# A nanobody on the strands and helix of a DUF1330 protein

The surface this nanobody covered was made of β-strands, a neighbouring helix and a short loop, with aromatic and methionine side chains lying among polar ones. It belonged to a DUF1330 domain-containing protein from Campylobacterales.

Target sequence: MEKYTVVIEGTFNDNKMQSEEFAQYSKRSNANGEAHGGIVKNKFMIEGNLTQSNTPHFVILIEFPSKDAAKKAFSSEEYLSIIYLRDIIFKDVKILLPK

Starting nanobody: QVQLVESGGGLVQAGGSLRLSCAVSGRTFSTDAYGWFRQAPGKEREFVATINAGSGRTLYADSVKGRFTISRDTAKNMVFLQMNSLKIEDTALYYCAVIFIFTDDPKDVDFFVDYWGQGTQVTVSS

Predicted starting complex, target first:
């Protein structure tokens, strides 16, 4: 079985990391990811960038049992229902599918 | 799916004691620590105590050191907070947490908490 890791990077809107919206997004997105076999492998708060380009606030690595499972997790009815929270809490967010 | 259920809150007179319990169910894949946090009305949620999942090492907020004790029953997958010598200032909603990576930077804590409980109310009266 070929495991598949999704890379998420993003930047919070001001004061949104401690918000109720983020708490709810985290809870529901974690549950949704787990329902599709997702396991958080690591989380990083980003201190800086050595090349002076755009720098995200955070990076999260989530491993899924397959690429298809990962795609389904982020297109499920439950995930789509919380995108409004994602739009409130993040200034920018990318859910990246590595080769 | 991970669930945390707190219990043991209630009304107690200043100087009294309470013991909070947190039942942790479901699979956790990487847990650095379990913790207790609290939130008083109109204030930010604040750190109270943590216990490292591997070593059992504990850490306490200065405001509760010497009065509160965090402990764990690994066989029952329970986390406890023994609260002694309670003060009116300890009145808050107390949350159990499963922590992916413990951080001493309070601004980053919520990013690293994987799961919060629903909270149990502790009210200390004069």
């Amino acid at each position: 079985m070929e495991k598949y890791t999704v890379v998420i990077e993003g930047t919070f809107n001001d004061n949104k990391m401690q918000s109720e919206e983020f708490a709810q997004y985290s809870k529901r997105s974690n549950a949704n990811g787990e329902a599709h076999g997702g396991i958080v492998k690591n989380k990083f708060m980003i201190e800086g960038n050595l090349t002076q380009s755009n720098t995200p606030h955070f990076v999260i690595l989530i491993e899924f049992p397959s690429k298809d499972a990962a795609k389904k997790a982020f297109s499920s009815e439950e995930y789509l229902s919380i995108i409004y929270l994602r739009d409130i809490i993040f200034k920018d967010v990318k859910i990246l599918l590595p080769k | 799916q991970v669930q945390l259920v707190e219990s043991g809150g209630g009304l107690v007179q200043a100087g009294g004691s309470l013991r909070l319990s947190c039942a942790v169910s479901g699979r956790t894949f990487s847990t650095d620590a379990y913790g207790w946090f609290r939130q008083a009305p109109g204030k930010e949620r604040e750190f109270v105590a943590t216990i490292n999942a591997g070593s059992g090492r504990t850490l306490y907020a200065d405001s509760v050191k010497g009065r509160f004790t965090i402990s764990r029953d690994t066989a029952k997958n329970m986390v406890f907070l023994q609260m002694n010598s309670l003060k009116i200032e300890d009145t808050a909603l107390y949350y159990c947490a499963v922590i992916f990576i413990f951080t001493d930077d309070p601004k980053d804590v919520d990013f690293f908490v994987d799961y919060w409980g629903q909270g149990t109310q502790v009210t200390v009266s004069s």

Every structure and outcome here was computed, with a model's assessment of the predicted interface standing in for an experiment. Residues are numbered sequentially along each chain, not by an antibody scheme.

At the start, the binder's CDR3 loop made most of the contacts, running along the target strand around Lys43 and reaching both the loop at Gln18 and the helix at Asn30 and Glu34. From CDR1, Phe29 rested on target Ile39. Each step edited the best design so far, which we will call the parent.

## CDR3 across the loop, strand and helix

We began with p.Lys107Tyr, at a CDR3 lysine whose backbone hydrogen-bonded to target Gln18. Predicted affinity decreased sharply, and the parent stayed. The variant could not be placed reliably on the target. Tyrosine has the same backbone groups as lysine, so that bond alone did not explain the loss.

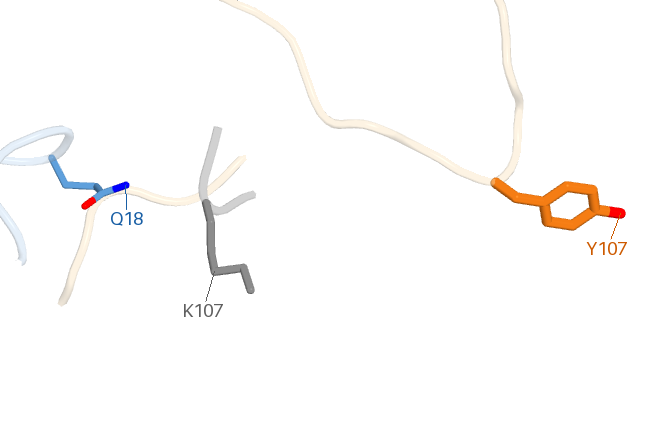
The edit p.Lys107Tyr near Gln18, overlaid on the parent's pose, with the old side chain gray, the new one orange and target residues blue. Throughout, dashed lines are the polar contacts of just the one model drawn; the text counts only contacts that most of the models share.

Step 2 was p.Ile101Arg. This CDR3 isoleucine only grazed Asn42 and Lys43 on the target strand. The result was a large increase in predicted affinity, and the variant became the parent. Arginine hydrogen-bonded to Asn42 and to the backbone of Lys43. A long side chain ending in hydrogen-bond donors probably suited this polar stretch better than a short hydrocarbon did.

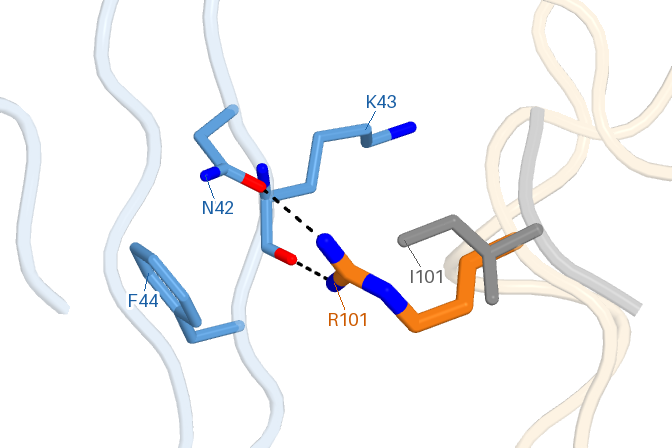
The edit p.Ile101Arg beside target Asn42, Lys43 and Phe44.

At the far end of CDR3, p.Tyr115Trp replaced a tyrosine that lay against target Glu34 and hydrogen-bonded to it. Predicted affinity was essentially unchanged, so tyrosine was kept. Tryptophan gave up that bond and rested on Asn30 and Ala31 instead, apparently an even trade of polar contact for packing.

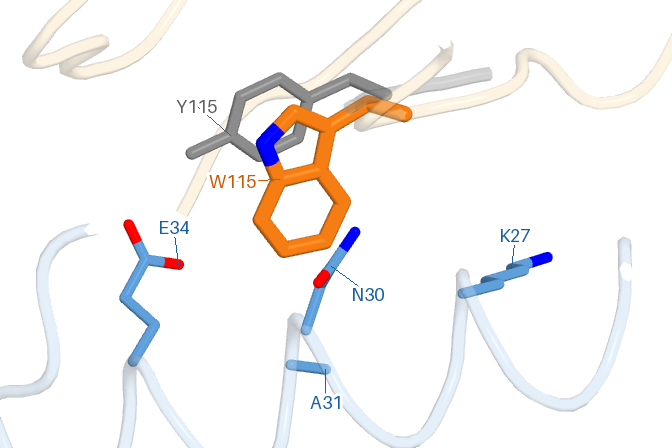
The edit p.Tyr115Trp with target Lys27, Asn30, Ala31 and Glu34.

Step 4 tried p.Lys107Tyr on the parent containing Arg101, where the lysine's backbone still bonded to target Gln18. Once more predicted affinity decreased steeply, and the edit was dropped. No dependable pose emerged, so Arg101 had not been enough to accommodate this tyrosine.

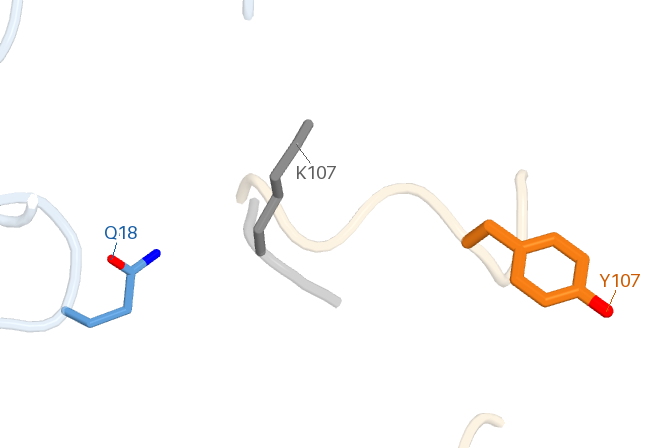
The edit p.Lys107Tyr near target Gln18, superimposed on the parent's pose.

Three residues along, p.Asp110Ala removed an aspartate that sat against target Met17 and Gln18. Predicted affinity increased, and we had a new parent. Alanine only brushed Met17, Gln18 and Phe22, but the binder's framework came into play: Glu44 packed against target Gln18, while Arg45 formed a backbone-to-backbone hydrogen bond with Gln18 and touched Ala23. Removing a charge from a partly nonpolar spot may have let the binder settle closer.

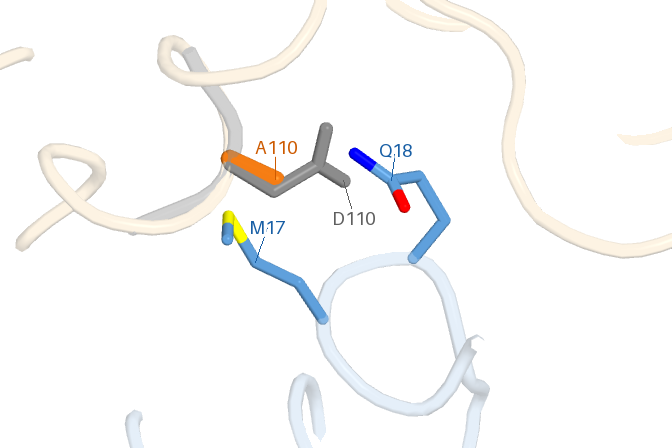
The edit p.Asp110Ala next to target Met17 and Gln18.

Step 6 combined p.Arg101Lys, p.Lys107Tyr and p.Tyr115Trp. In this parent, Arg101 only skimmed target Lys43 and Phe44, Lys107 held its backbone bond to Gln18, and Tyr115 packed and hydrogen-bonded at Glu34. Together the edits increased predicted affinity, and all three were carried forward.

Lys101 bonded to target Asn42 and the Lys43 backbone. Tyr107 kept the Gln18 bond and added packing on Met17 and Gln18, while Trp115 covered Asn30, Ala31 and Glu34. The binder's Gln1 and Trp116 also gained backbone hydrogen bonds, to target Glu34 and Lys27 respectively. No single edit could take the credit. Still, a tyrosine that had twice been costly was now accommodated, perhaps because nearby Asp110 had become alanine, or because of the two accompanying edits.

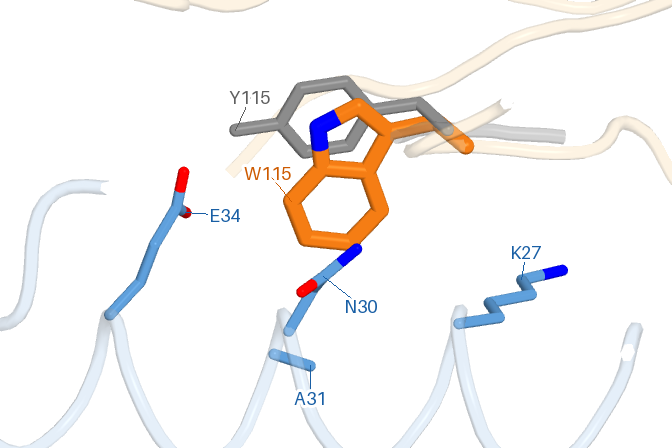
The edit p.Tyr115Trp with target Lys27, Asn30, Ala31 and Glu34.

## The hydrophobic patch and its borders

Next came p.Ala110Thr with p.Phe111Leu. Ala110 made only light contact with target Met17, Gln18 and Phe22. Phe111 packed against Phe12, Met17, Lys43, Phe44, Met45, Phe58 and Ile60, and its backbone hydrogen-bonded to Lys43. Predicted affinity decreased greatly, and neither edit was kept. The complex had no credible pose. Leucine may have underfilled this hydrophobic patch, or threonine may have crowded its rim; the pair could not tell us which.

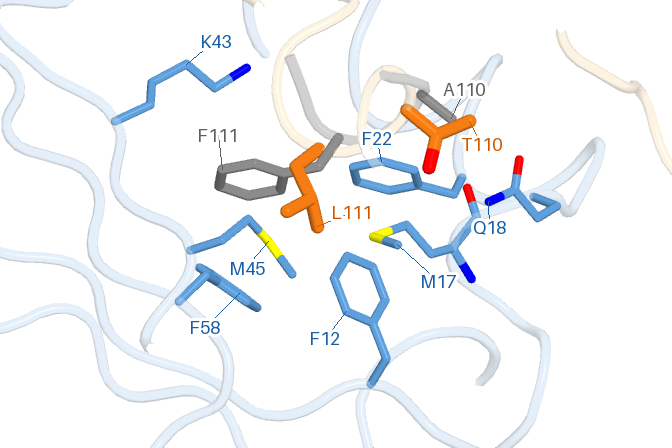
The edits p.Ala110Thr and p.Phe111Leu, laid onto the parent's pose, among target residues including Phe12, Met17, Gln18, Met45 and Phe58.

In step 8, p.Phe111Tyr added just a hydroxyl to the ring lying among target Phe12, Met45, Phe58 and Ile60. A large decrease in predicted affinity followed, leaving the parent in place. Tyrosine was modelled away from the patch, just touching target Ser75, and the binder lost the contacts of Phe29 with Ile39, Tyr107 with Gln18 and Trp116 with Lys27. The likely reading was that this nonpolar site offered a hydroxyl neither room nor a partner.

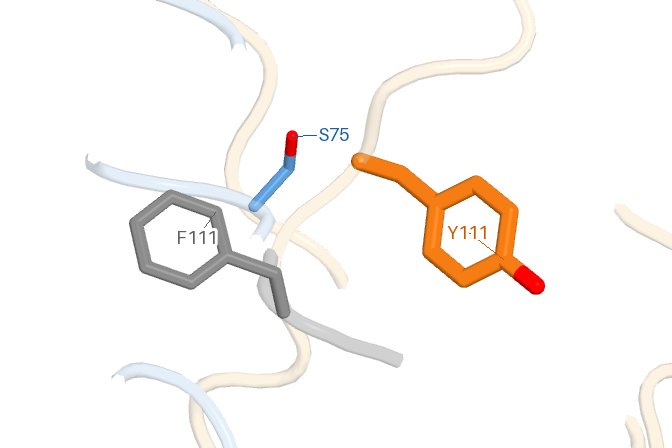
The edit p.Phe111Tyr near target Ser75, with the parent binder laid onto the new pose.

Step 9 paired p.Phe29Leu in CDR1 with p.Tyr107Asn in CDR3. The phenylalanine had rested on target Ile39, and the tyrosine had packed on Met17 and Gln18, with a backbone bond to the latter. This pair decreased predicted affinity heavily and was discarded. Neither new residue held a consistent contact with the target. Shrinking two aromatics probably removed support on both sides of the interface, though their separate shares were unknown.

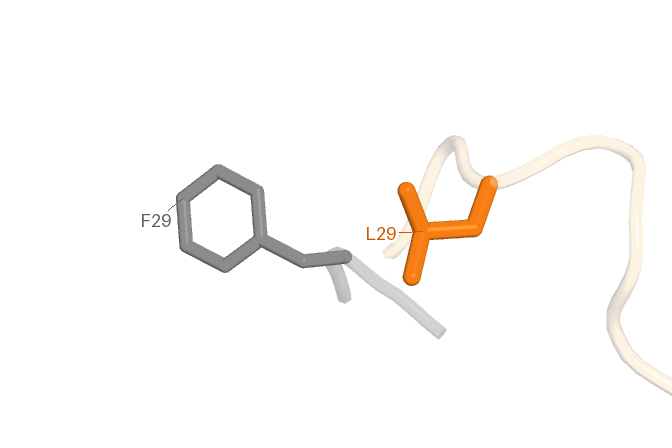
The edit p.Phe29Leu, with the parent binder superimposed on the new pose.

Then p.Phe100Leu and p.Phe111Leu changed two CDR3 rings at once. Phe100 lay along the target strand from Val40 to Lys43, and Phe111 occupied the hydrophobic patch. Predicted affinity decreased by a wide margin, so both phenylalanines stayed. The variant found no reliable placement. Leucine preserved the nonpolar character, which suggested that size or flat shape mattered at one or both positions.

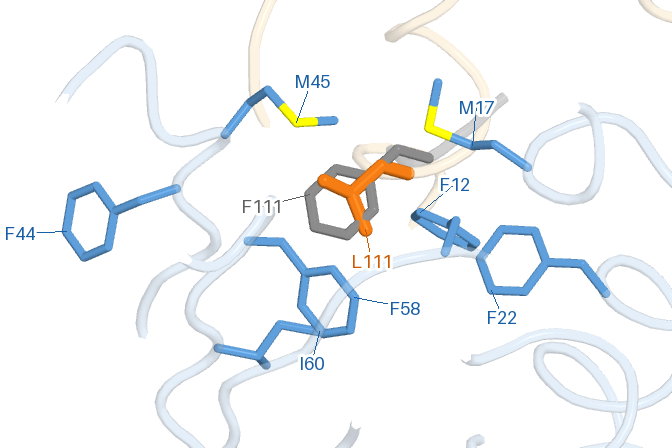
The edit p.Phe111Leu among target Phe12, Met17, Phe22, Phe44, Met45, Phe58 and Ile60.

## The methionines and the helix face

Step 11 brought p.Arg27Glu in CDR1 and p.Asp108Tyr in CDR3. The arginine had only glanced off target Glu34, and the aspartate had sat against Met45. Predicted affinity increased, making this the parent.

Glu27 had no persistent target contact, whereas Tyr108 packed on both Met17 and Met45. In CDR1, Thr28 now packed against and hydrogen-bonded to target Glu34, and Phe29 reached Asn30. In exchange, the binder lost the hydrogen bonds from Gln1 to Glu34, Arg45 to Gln18 and Lys101 to Asn42. An aromatic ring plausibly suited two methionines better than a carboxylate did, but the CDR1 edit might equally have helped by repositioning its neighbours.

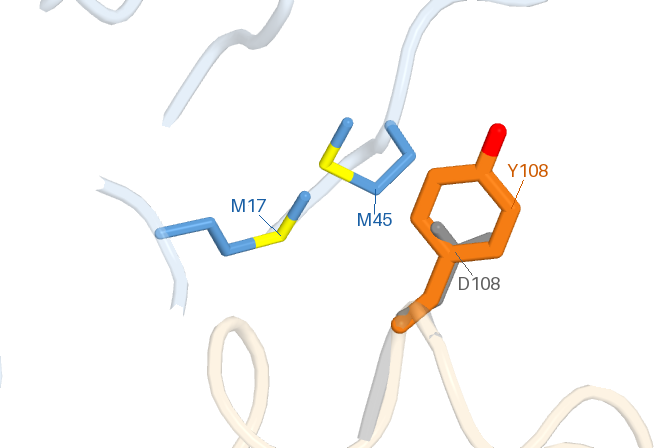
The edit p.Asp108Tyr beside target Met17 and Met45.

With p.Trp115Tyr, the tryptophan covering target Asn30, Ala31 and Glu34 reverted to the starting residue. Predicted affinity decreased, and tryptophan was retained. Tyrosine recovered its hydrogen bond and packing at Glu34, but binder Thr28 lost its hold on that same glutamate, and Phe29 left Asn30. The swap had been neutral in step 3, so tryptophan's value seemed to depend on context, perhaps on leaving Glu34 available to the rearranged CDR1.

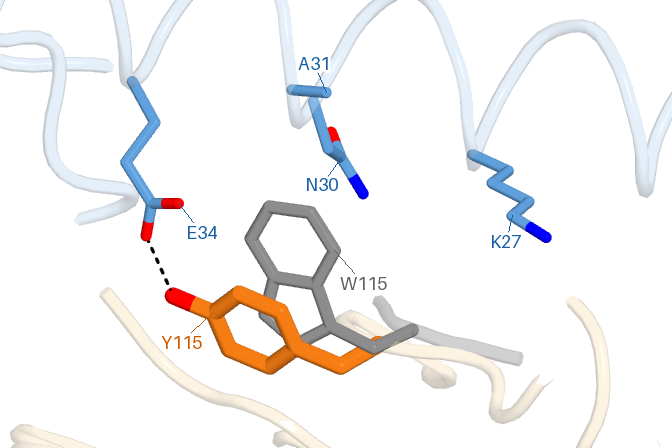
The edit p.Trp115Tyr with target Lys27, Asn30, Ala31 and Glu34.

## Along the strand and the adjoining patch

Step 13, p.Phe100Arg, put a charged side chain in place of the ring spanning target Val40 through Lys43. There was a large decrease in predicted affinity, and the parent stood. Arginine bonded to the Val40 backbone and packed only on Val40 and Lys43. Binder Arg45 and Val113 gained backbone bonds to target Gln18 and Lys43 respectively, yet Thr28 lost Glu34 and Phe29 lost Asn30. The new bonds apparently could not replace broad coverage by a ring, and a positive charge near target lysines may have added to the cost.

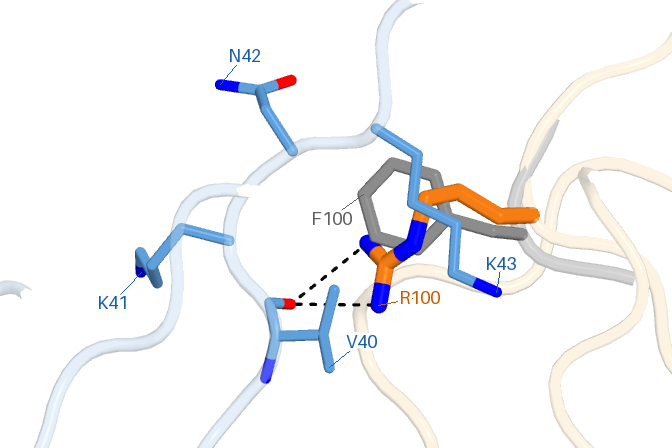
The edit p.Phe100Arg along target Val40, Lys41, Asn42 and Lys43.

In p.Phe111Val, a small branched side chain replaced the ring in the hydrophobic patch, whose backbone bonded to target Lys43. Predicted affinity decreased markedly, and the edit was set aside. Valine still touched Phe12, Met17 and Met45, but no longer packed on Lys43, Phe44, Phe58 or Ile60, and the backbone bond was gone. CDR1 also lost packing on Asn30, Glu34 and Ile39. Taken with the tyrosine result, this suggested a site needing a side chain both large and nonpolar.

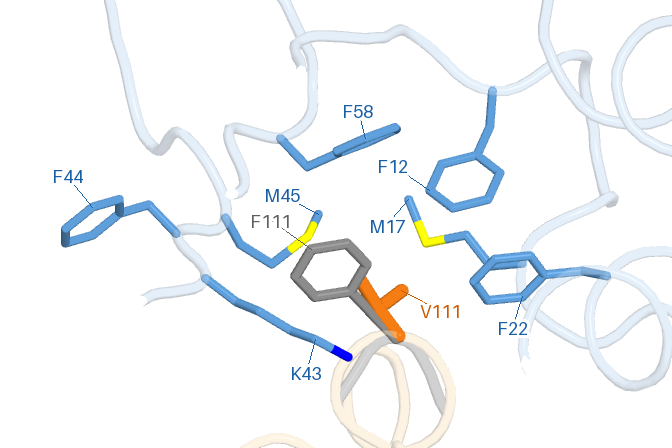
The edit p.Phe111Val among target residues including Phe12, Met17, Met45 and Phe58.

Step 15 joined p.Phe100Ala, p.Phe112Leu and p.Val113Pro. Phe100 had covered target Val40 through Lys43, Phe112 had packed on Lys43 and Met45, and Val113 had lightly touched Ser26 and Lys43. The three together sharply decreased predicted affinity, and none was adopted. No trustworthy pose was obtained. Two rings had gone, and proline restricts the backbone and removes an amide hydrogen, so any of the edits could have contributed.

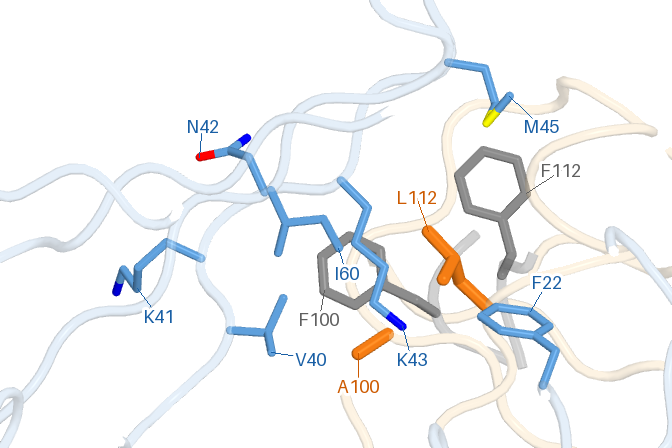
The edits p.Phe100Ala and p.Phe112Leu near target Val40 through Lys43 and Met45.

The pair p.Ala110Leu and p.Val113Tyr enlarged two lightly engaged residues. Ala110 sat at the edge of target Met17, Gln18 and Phe22, and Val113 just reached Ser26 and Lys43. Predicted affinity decreased drastically, and the parent was unchanged. The variant had no convincing placement. Light contact need not mean spare room, and one or both larger side chains may have disturbed the seating of Phe111 between them.

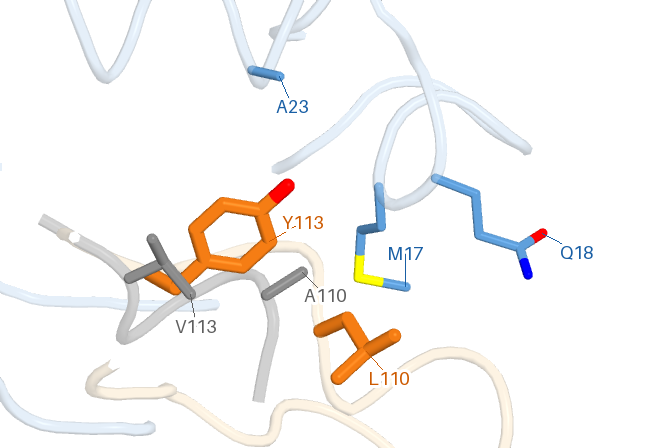
The edits p.Ala110Leu and p.Val113Tyr near target Met17, Gln18 and Ala23.

Step 17 tested p.Phe100Leu by itself, at the ring lying across target Val40, Lys41, Asn42 and Lys43. The decrease in predicted affinity was large, and phenylalanine remained. Leucine reached only Asn42 and Lys43. New hydrogen bonds appeared from binder Gln1, Gln39 and Val113 to target Glu34, Glu20 and Lys43 respectively, but Thr28 again lost Glu34 and Phe29 lost Asn30. As with arginine, the pattern suggested that the ring both covered the strand and helped position CDR1.

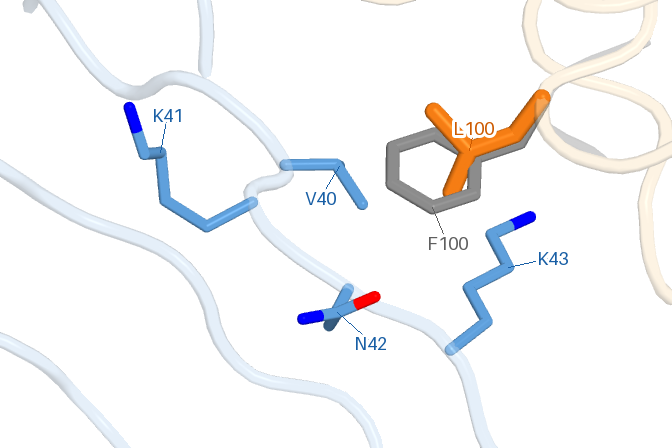
The edit p.Phe100Leu along target Val40, Lys41, Asn42 and Lys43.

## What this surface asks of a binder

The best design was the one from step 11, carrying p.Arg27Glu, p.Ile101Lys, p.Lys107Tyr, p.Asp108Tyr, p.Asp110Ala and p.Tyr115Trp. Its interface was modelled with confidence, and its predicted affinity was far above that of the start.

Final nanobody: QVQLVESGGGLVQAGGSLRLSCAVSGETFSTDAYGWFRQAPGKEREFVATINAGSGRTLYADSVKGRFTISRDTAKNMVFLQMNSLKIEDTALYYCAVIFKFTDDPYYVAFFVDWWGQGTQVTVSS

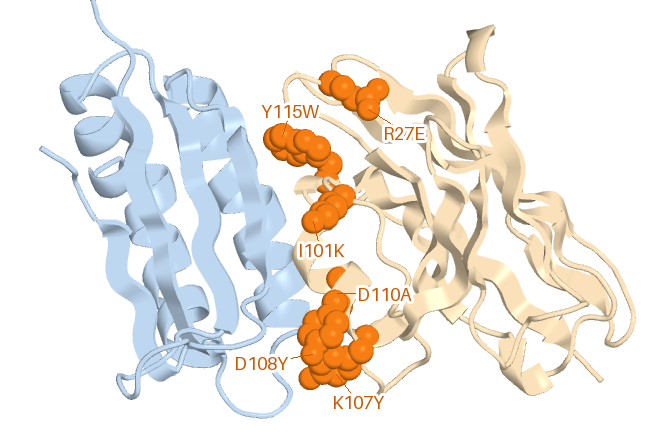
The whole final complex, with the target pale blue, the binder pale orange and side chains that differ from the start as orange spheres.

Above all, the predictions favored two binder phenylalanines: Phe111 in the patch formed by target Phe12, Met17, Phe44, Met45, Phe58 and Ile60, and Phe100 across the strand from Val40 to Lys43. Binder Phe112 on Lys43 and Met45, and Asp114 with its salt bridge to Lys43, supported this core, though neither was tested alone.

Around the core, the predictions favored a small, uncharged alanine at binder position 110 and tryptophan at 115 against the helix, alongside Thr28 and Phe29 from CDR1. A long hydrogen-bond donor at 101 helped early, although its bond to target Asn42 did not persist. Tyrosines at 107 and 108 fitted the target's methionines, but each was accepted only with other edits, and Tyr107 was costly alone in earlier parents.

The changes to avoid, by these predictions, were a hydroxyl or a smaller side chain at 111, leucine or arginine at 100, shrinking the aromatics at 29 and 107 together, and adding bulk at 110 and 113 together.